The site on this plasmid maintenance system killer protein from Azospirillum posed a problem of mixed chemistry. Small nonpolar patches lay among acidic and basic side chains on its helices and loops, so a binder had to cover hydrocarbon while accommodating charges of both signs.

Target sequence: MAILSFADNRLEHLYRTEECPDIGADLRARILLALDRLNVVSHLQELKLPRSLRLSKDHREPNRFRIHVKDATWISFVWQHPDCLEVRLE

Starting sequence of the 91-residue minibinder: NFLDLSPDEKFDANVEEAEAEAARRAAESGGIYRIFLVEVVVGDTYFDLLSSAATDEEARELAKQFARENGVPDDAEFDVFPGRPRRYKSQ

Predicted structure:
């Protein structure tokens, strides 16, 4: 139940340092909270909550899912129970 | 009217107060604070709020207070999703 890898270096930097002066506080908070949720869940169905994540499957890749952050911004990841891999912004 | 805002607008309306509270808590706790997402459910609709708090229960109460001040019905449900502890970086 952890994020094992990122496919997005800037997202990884934000997650590890919480520093990104180029985005607003509201988007940063939503991204960090979403990543914290990914890092603690043990089963994919736990990501159905909070409802605002609107968990959905990415039909372009096996086992890739996405959760909503804000406006047109989503985070996608590969689910490899109980972990998340290749986490990136969409 | 707050209730007419979109979920993203509702979250944005709350975020400045939550960040000010995070700064106050960090000053009192050696630079450590915690943020929570509190999802407010009213019937079939929902929106999220940000709370800076020490515990899940405090985060819920802060969200309830903000919601009450903005006309949210008293029978709303408040679901709490904690963030990790964070170090405040003011510079």
């Amino acid at each position: 139940m952890a994020i094992l890898s990122f496919a997005d270096n800037r997202l990884e930097h934000l997650y590890r340092t919480e520093e990104c002066p180029d985005i607003g506080a509201d988007l940063r908070a939503r991204i960090l909270l979403a990543l914290d949720r990914l890092n603690v869940v043990s089963h994919l169905q736990e990501l159905k909550l909070p409802r605002s994540l609107r968990l959905s499957k990415d039909h372009r890749e096996p086992n890739r899912f996405r959760i909503h952050v804000k406006d047109a911004t989503w985070i996608s990841f590969v689910w490899q129970h109980p972990d998340c891999l290749e986490v990136r912004l969409e | 009217n707050f209730l007419d805002l979109s979920p993203d607008e509702k979250f944005d309306a709350n975020v400045e107060e939550a960040e000010a509270e995070a700064a106050r808590r960090a000053a009192e706790s050696g630079g450590i604070y915690r943020i929570f997402l509190v999802e407010v459910v009213v019937g079939d609709t929902y929106f999220d709020l940000l709370s800076s708090a020490a515990t899940d229960e405090e985060a819920r109460e802060l969200a309830k207070q903000f919601a009450r001040e903005n006309g949210v019905p008293d029978d709303a449900e408040f679901d709490v999703f904690p963030g990790r502890p964070r170090r405040y970086k003011s510079q």

Nothing was tested at the bench; all structures and effects on binding came from computation.

At the start, the binder's first helix lay against target D26 and R30, its strands covered target L33 and the stretch from L49 to S52, and a loop reached target E18 and D36. A script chose the mutations. Each step was compared with the parent, the best design so far, and was carried forward only if it came out ahead.

Step 1, I35M in the binder's first strand, came out ahead in the prediction and became the parent. Isoleucine had rested against target L33, whereas methionine only grazed it, and binder V15 gained a contact with target A25. A flexible, unbranched side chain may have let the surfaces settle together differently, but the contacts alone did not explain the gain.

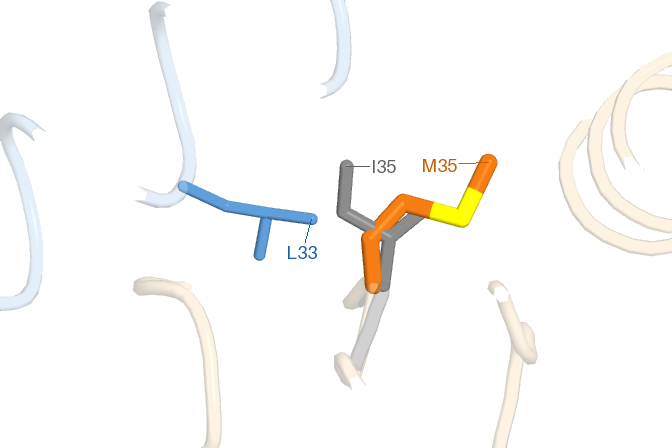
I35M beside target L33, with the old side chain gray, the new one orange and target residues blue. Dashes in these pictures mark polar contacts in a single prediction; a bond that most other predictions lack is treated as absent in the text.

In step 2, R25A/T45S, computed binding went up, and both mutations were kept. Neither position, in the binder's first helix and second strand respectively, held a lasting contact with the target before or after. Elsewhere, binder M35 reached target A29 and binder D8 and D12 made new polar contacts with target R30, while a few nonpolar contacts disappeared. Any benefit was presumably indirect.

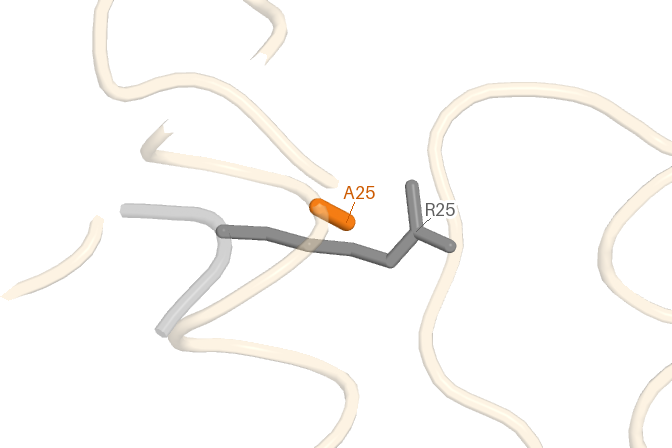
R25A, with no target residue near enough to draw.

Step 3, E19F/K89R, left predicted binding about the same. On the binder's helix, F19 found target A25, which the glutamate had not engaged. In the loop, K89 had only brushed target E19, and arginine found no stable partner. The new nonpolar contact came with the loss of the recently gained links to target R30, and the parent stayed.

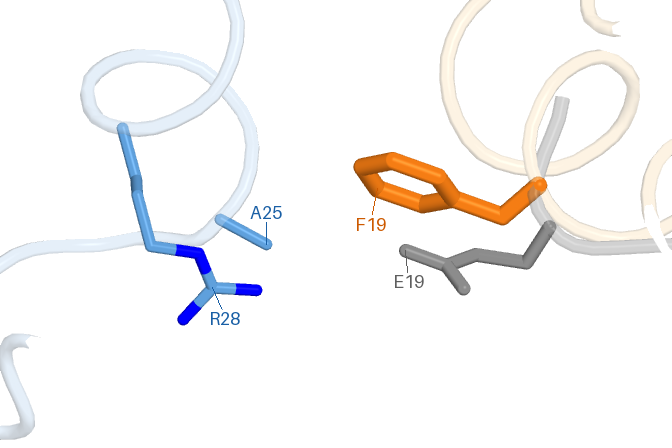
E19F with target A25 and R28.

With R84S in step 4, predicted binding was weaker. Arginine in this binder loop had formed salt bridges with target E18 and D36, lain against target Y15 and hydrogen-bonded to its backbone. Serine retained only hydrogen bonds to D36. Binder R86 picked up a salt bridge to D36, yet the design still lost ground, suggesting that this acidic patch needed a long, positive side chain at position 84 itself.

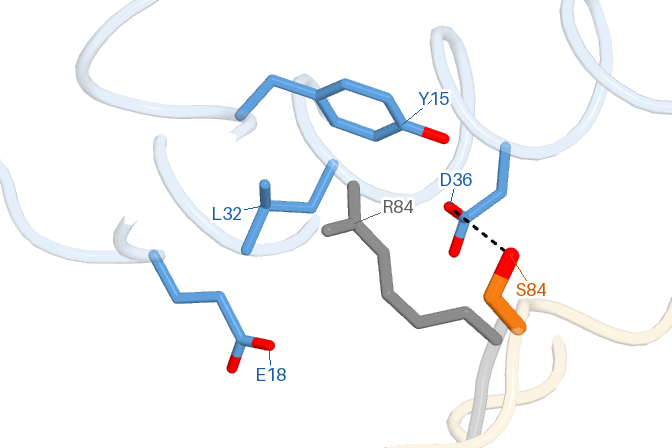
R84S with target Y15, E18, L32 and D36.

Step 5, L50W/R84Y, came out far behind in the prediction. In the binder's second strand, tryptophan pressed against target A29 and L33, which leucine had scarcely reached. Y84 lay against target D36 and V40 and hydrogen-bonded to the backbone of target N39, but both salt bridges were gone. Losing the charge probably contributed, although the cost could not be divided between the mutations.

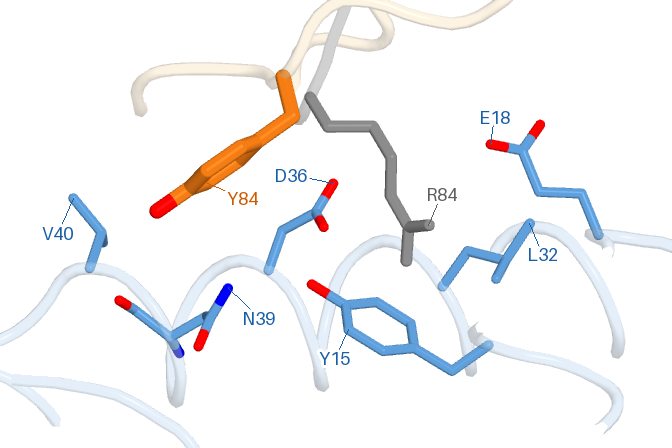
R84Y with target Y15, E18, L32, D36, N39 and V40.

Computed binding also went down sharply in step 6, F81L/R86K. The ring of F81, in the binder's third strand, had spanned target R37, L49 and P50; leucine reached only P50. Lysine at 86 preserved the salt bridge to target E18, though it no longer lay along that side chain. The reduced coverage at 81 looked the likelier cause, since a flat ring offers more surface than leucine.

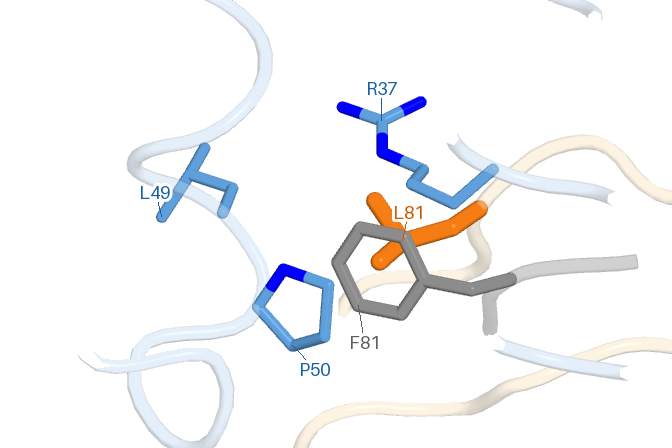
F81L with target R37, L49 and P50.

Step 7, E39Q/F81Y, made little difference to predicted binding. Tyrosine kept the contacts that phenylalanine had made, consistent with a preference for a ring there. In the binder's first strand, Q39 lost the salt bridge to target R51 but still met target P50 and hydrogen-bonded to the R51 backbone. That salt bridge appeared dispensable, at least in this pairing.

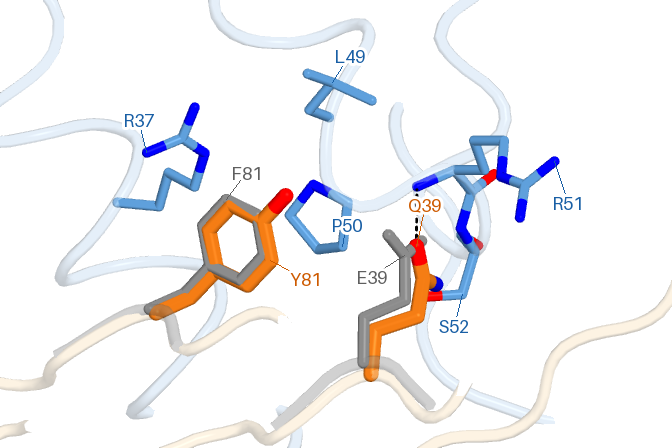
E39Q/F81Y with target R37, L49, P50, R51 and S52.

V15Y/R86K, step 8, came out level with the parent in the prediction. Tyrosine extended the binder helix's contact from target D26 to target A25, and K86 again paired with target E18. Polar contacts were gained around target R51 and S52 and lost at target R30. Lysine's acceptability here pointed further toward F81L as the trouble in step 6, without isolating it.

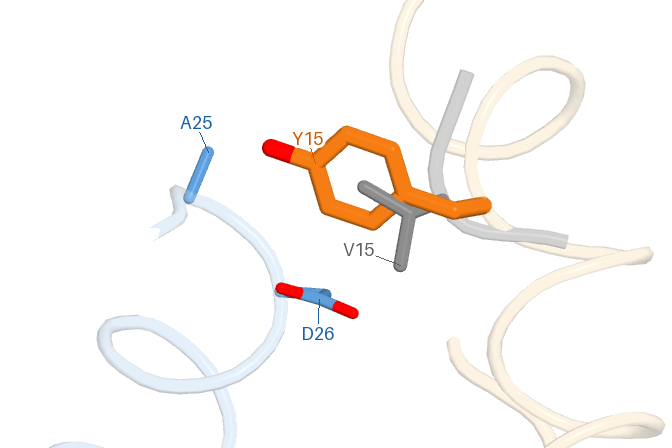
V15Y with target A25 and D26.

For step 9, E39D/L50F, predicted binding was much weaker. Aspartate at binder position 39 kept the salt bridge to target R51 but, being one carbon shorter, gave up the close fit against that residue and the hydrogen bond to its backbone. Binder F50 made fuller contact with target A29 and L33 than leucine had. Retaining a charge and adding nonpolar surface were not enough.

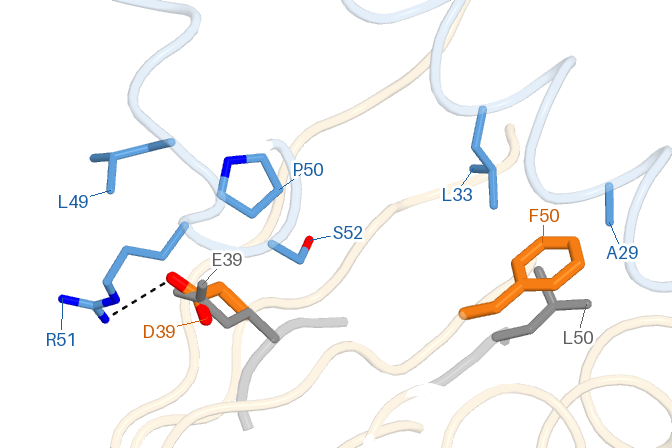
E39D/L50F with target A29, L33, L49, P50, R51 and S52.

Step 10, E19Q/E39F, was not expected to help or hurt appreciably. Binder Q19 just brushed target A25. Binder F39 surrendered both of glutamate's polar links to target R51 and instead lay across target P50, R51 and S52. Proline and the hydrocarbon stem of arginine can both support a ring, which may have offset the lost bonds.

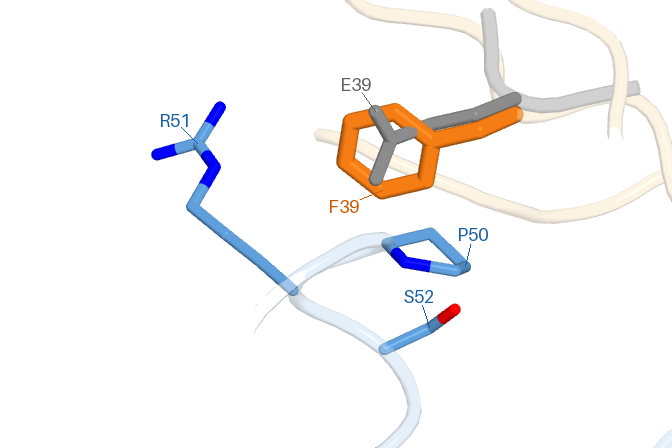
E39F with target P50, R51 and S52.

Step 11, M35V/E39W, was expected to hurt badly. In the parent, binder M35 now covered target A29, L32 and L33, and the shorter valine reached only L33. Binder W39 lay against target P50 and R51 without glutamate's polar bonds. Since phenylalanine had been tolerated without those bonds, lost coverage at 35 or tryptophan's bulk seemed the more plausible explanation.

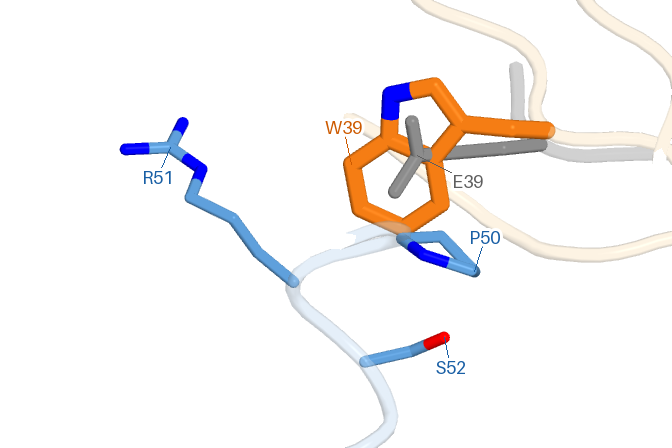
E39W with target P50, R51 and S52.

Step 12 took L50F alone, and computed binding went down. The ring again met target A29 and L33 more fully than leucine, while binder Y46 lost its contact with target S52. The larger residue may have disturbed the seating of the strand they shared. The decline was smaller than in step 9, implying that E39D had added a cost of its own there.

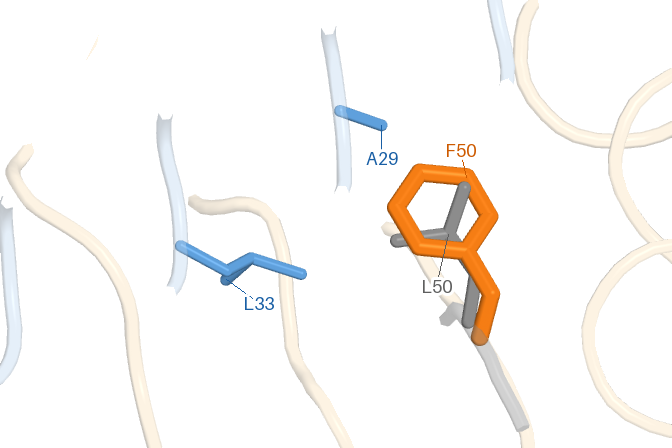
L50F with target A29 and L33.

M35R came out behind in the prediction at step 13. Arginine formed salt bridges with target E18 and D36 and still touched target L32 and L33, but left target A29. Binder R84 already served those two acids, and it lost its close fit against E18. A second positive group may have competed with it while placing charge beside a nonpolar patch.

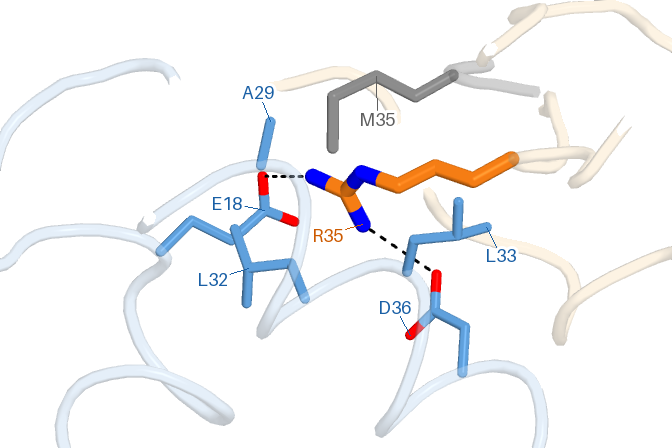
M35R with target E18, A29, L32, L33 and D36.

Computed binding hardly moved in step 14, V15I/S45T. On the binder's helix, isoleucine met target D26 just as valine had, and position 45 remained clear of the target with its original threonine restored. The result suggested that the serine had contributed little to step 2.

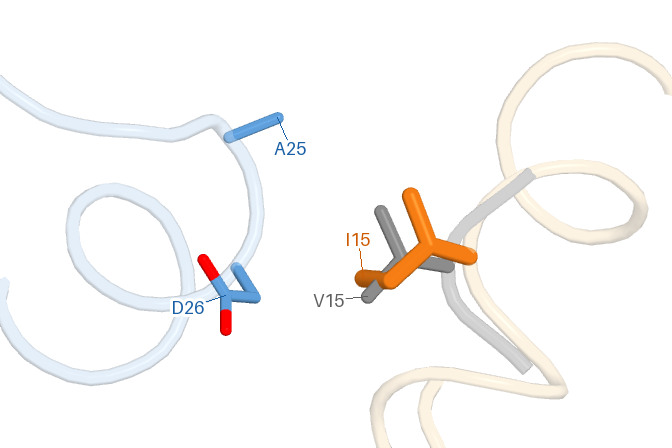
V15I with target A25 and D26.

In step 15, D8S/R84W, predicted binding was weaker. On the binder's helix, S8 hydrogen-bonded to target R30 but lost aspartate's salt bridge to it, along with contacts to target K70 and D71. Binder W84 lay against target D36, N39 and V40, abandoning Y15 and E18. Each mutation removed charge pairing, so neither could be blamed alone, but the result matched the earlier replacements of R84.

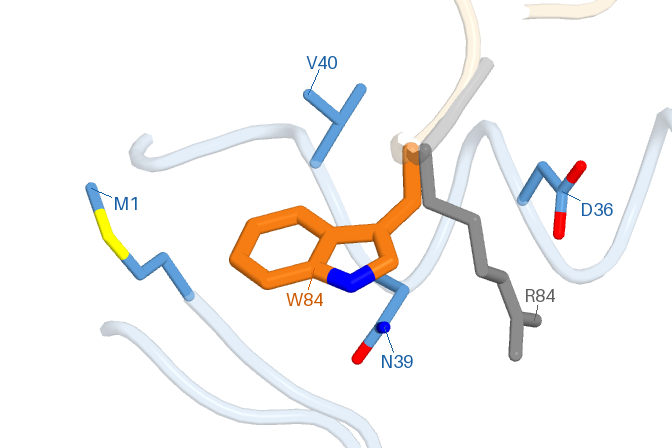
R84W with target M1, D36, N39 and V40, the old binder laid onto the new pose.

Step 16, R86Q, left predicted binding essentially unchanged. Glutamine still rested against target E18 but could not form arginine's salt bridge, and binder L50 gained contact with target A29. The two loop arginines thus seemed unequal: the charge at 86 could be spared, perhaps because R84 continued to pair with the same glutamate.

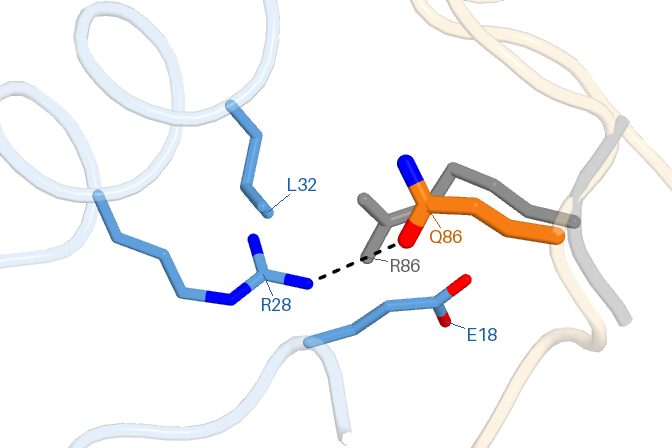
R86Q with target E18, R28 and L32.

Step 17, N14S/D79N, was expected to help and became the new parent. Binder position 14, in the helix, stayed clear of the target. In the third strand, D79 had no longer held its starting salt bridge to target R51, and asparagine only skimmed that residue. Binder F11 regained target D26 and binder L50 settled against target A29, while two polar links to target R30 dropped out. These shifts did not clearly explain the gain or assign it to either mutation.

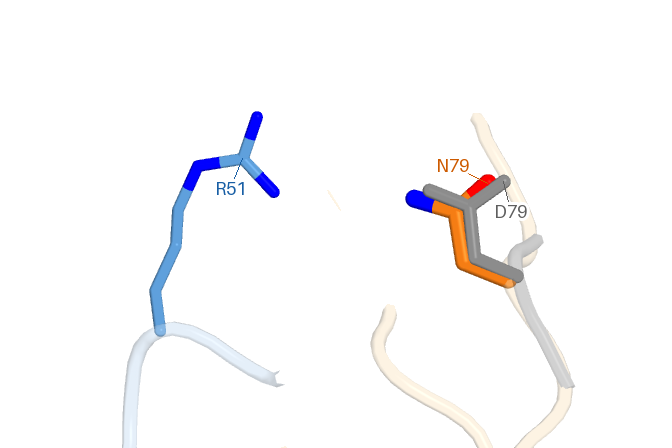
D79N with target R51.

With L50M in step 18, computed binding went down. Methionine traded leucine's contact with target A29 for one with target L33. Binder F11 and V15 both lost target D26, and binder R84 fitted less closely against target E18, although the polar links to target R30 returned. Together with the aromatic replacements, this suggested that leucine's compact, branched shape let the surrounding contacts sit best.

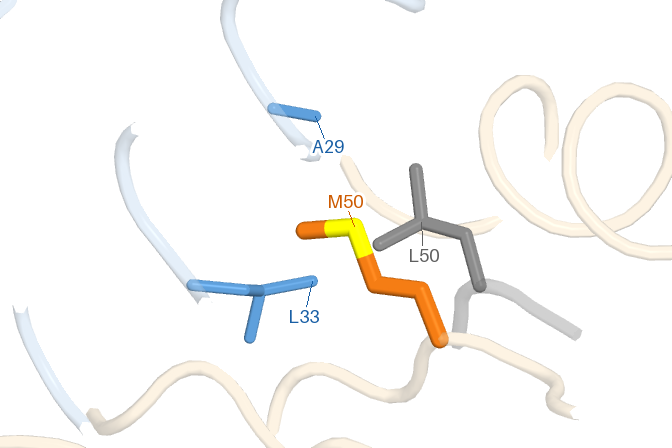
L50M with target A29 and L33.

Step 19, S45T, came out even in the prediction and was not kept. Neither side chain engaged the target from this position in the binder's second strand. Isolating the reversal strengthened the inference that R25A had supplied the gain in step 2.

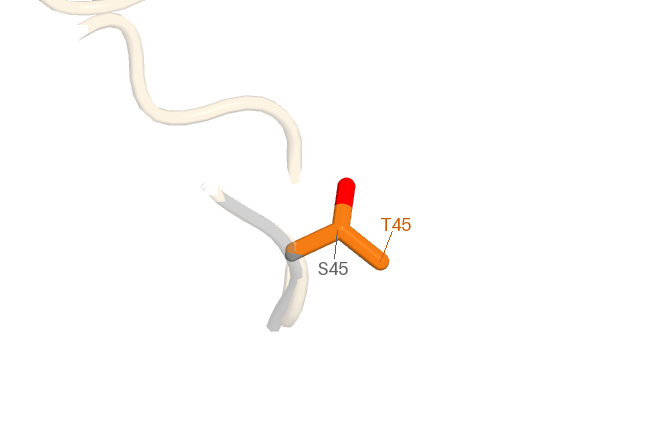
S45T, with no target residue within drawing range.

The best design overall was the one from step 17, carrying N14S/R25A/I35M/T45S/D79N. It came out far ahead of the start in the prediction, and its interface was modelled with confidence.

Final sequence: NFLDLSPDEKFDASVEEAEAEAARAAAESGGIYRMFLVEVVVGDSYFDLLSSAATDEEARELAKQFARENGVPDDAEFNVFPGRPRRYKSQ

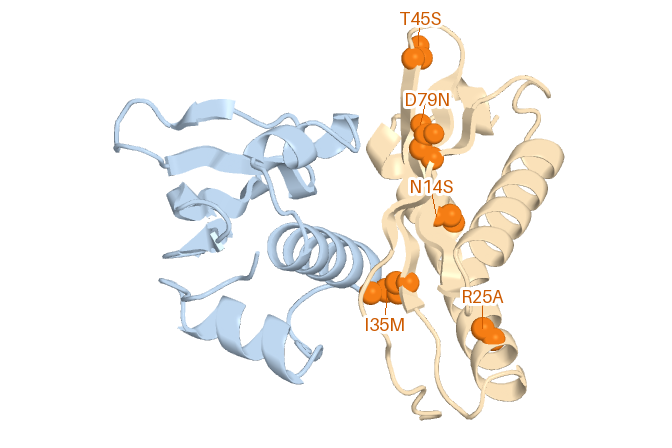
The final complex, with the target pale blue, the binder pale orange and side chains that differ from the start as orange spheres.

For this target, the predictions favored arginine at binder position 84, pairing with target E18 and D36 and reaching target Y15. Every design with a neutral replacement fell behind, whereas position 86 tolerated lysine or glutamine. Over target A29, L32 and L33, they favored a flexible, uncharged methionine at binder 35, with leucine at 50. Across target R37, L49 and P50, they favored an aromatic ring at binder 81, although that evidence came from paired mutations.

Binder position 39, against target P50 and R51, appeared to need a suitable fit more than a charge: glutamate, glutamine and phenylalanine were all accommodated. In the helix, binder D8 and D12 paired with target R30 and K70 respectively, F11 covered target D26 and R30, and position 15 accepted valine, isoleucine or tyrosine.

The predictions argued against arginine at binder 35 and against phenylalanine or methionine at 50. With less certainty, they also disfavored aspartate at 39 and the combinations that introduced tryptophan at 39 or 50, valine at 35 or leucine at 81. Extra contacts or salt bridges were a poor guide by themselves, and some of the computed gain came from positions that scarcely met the target.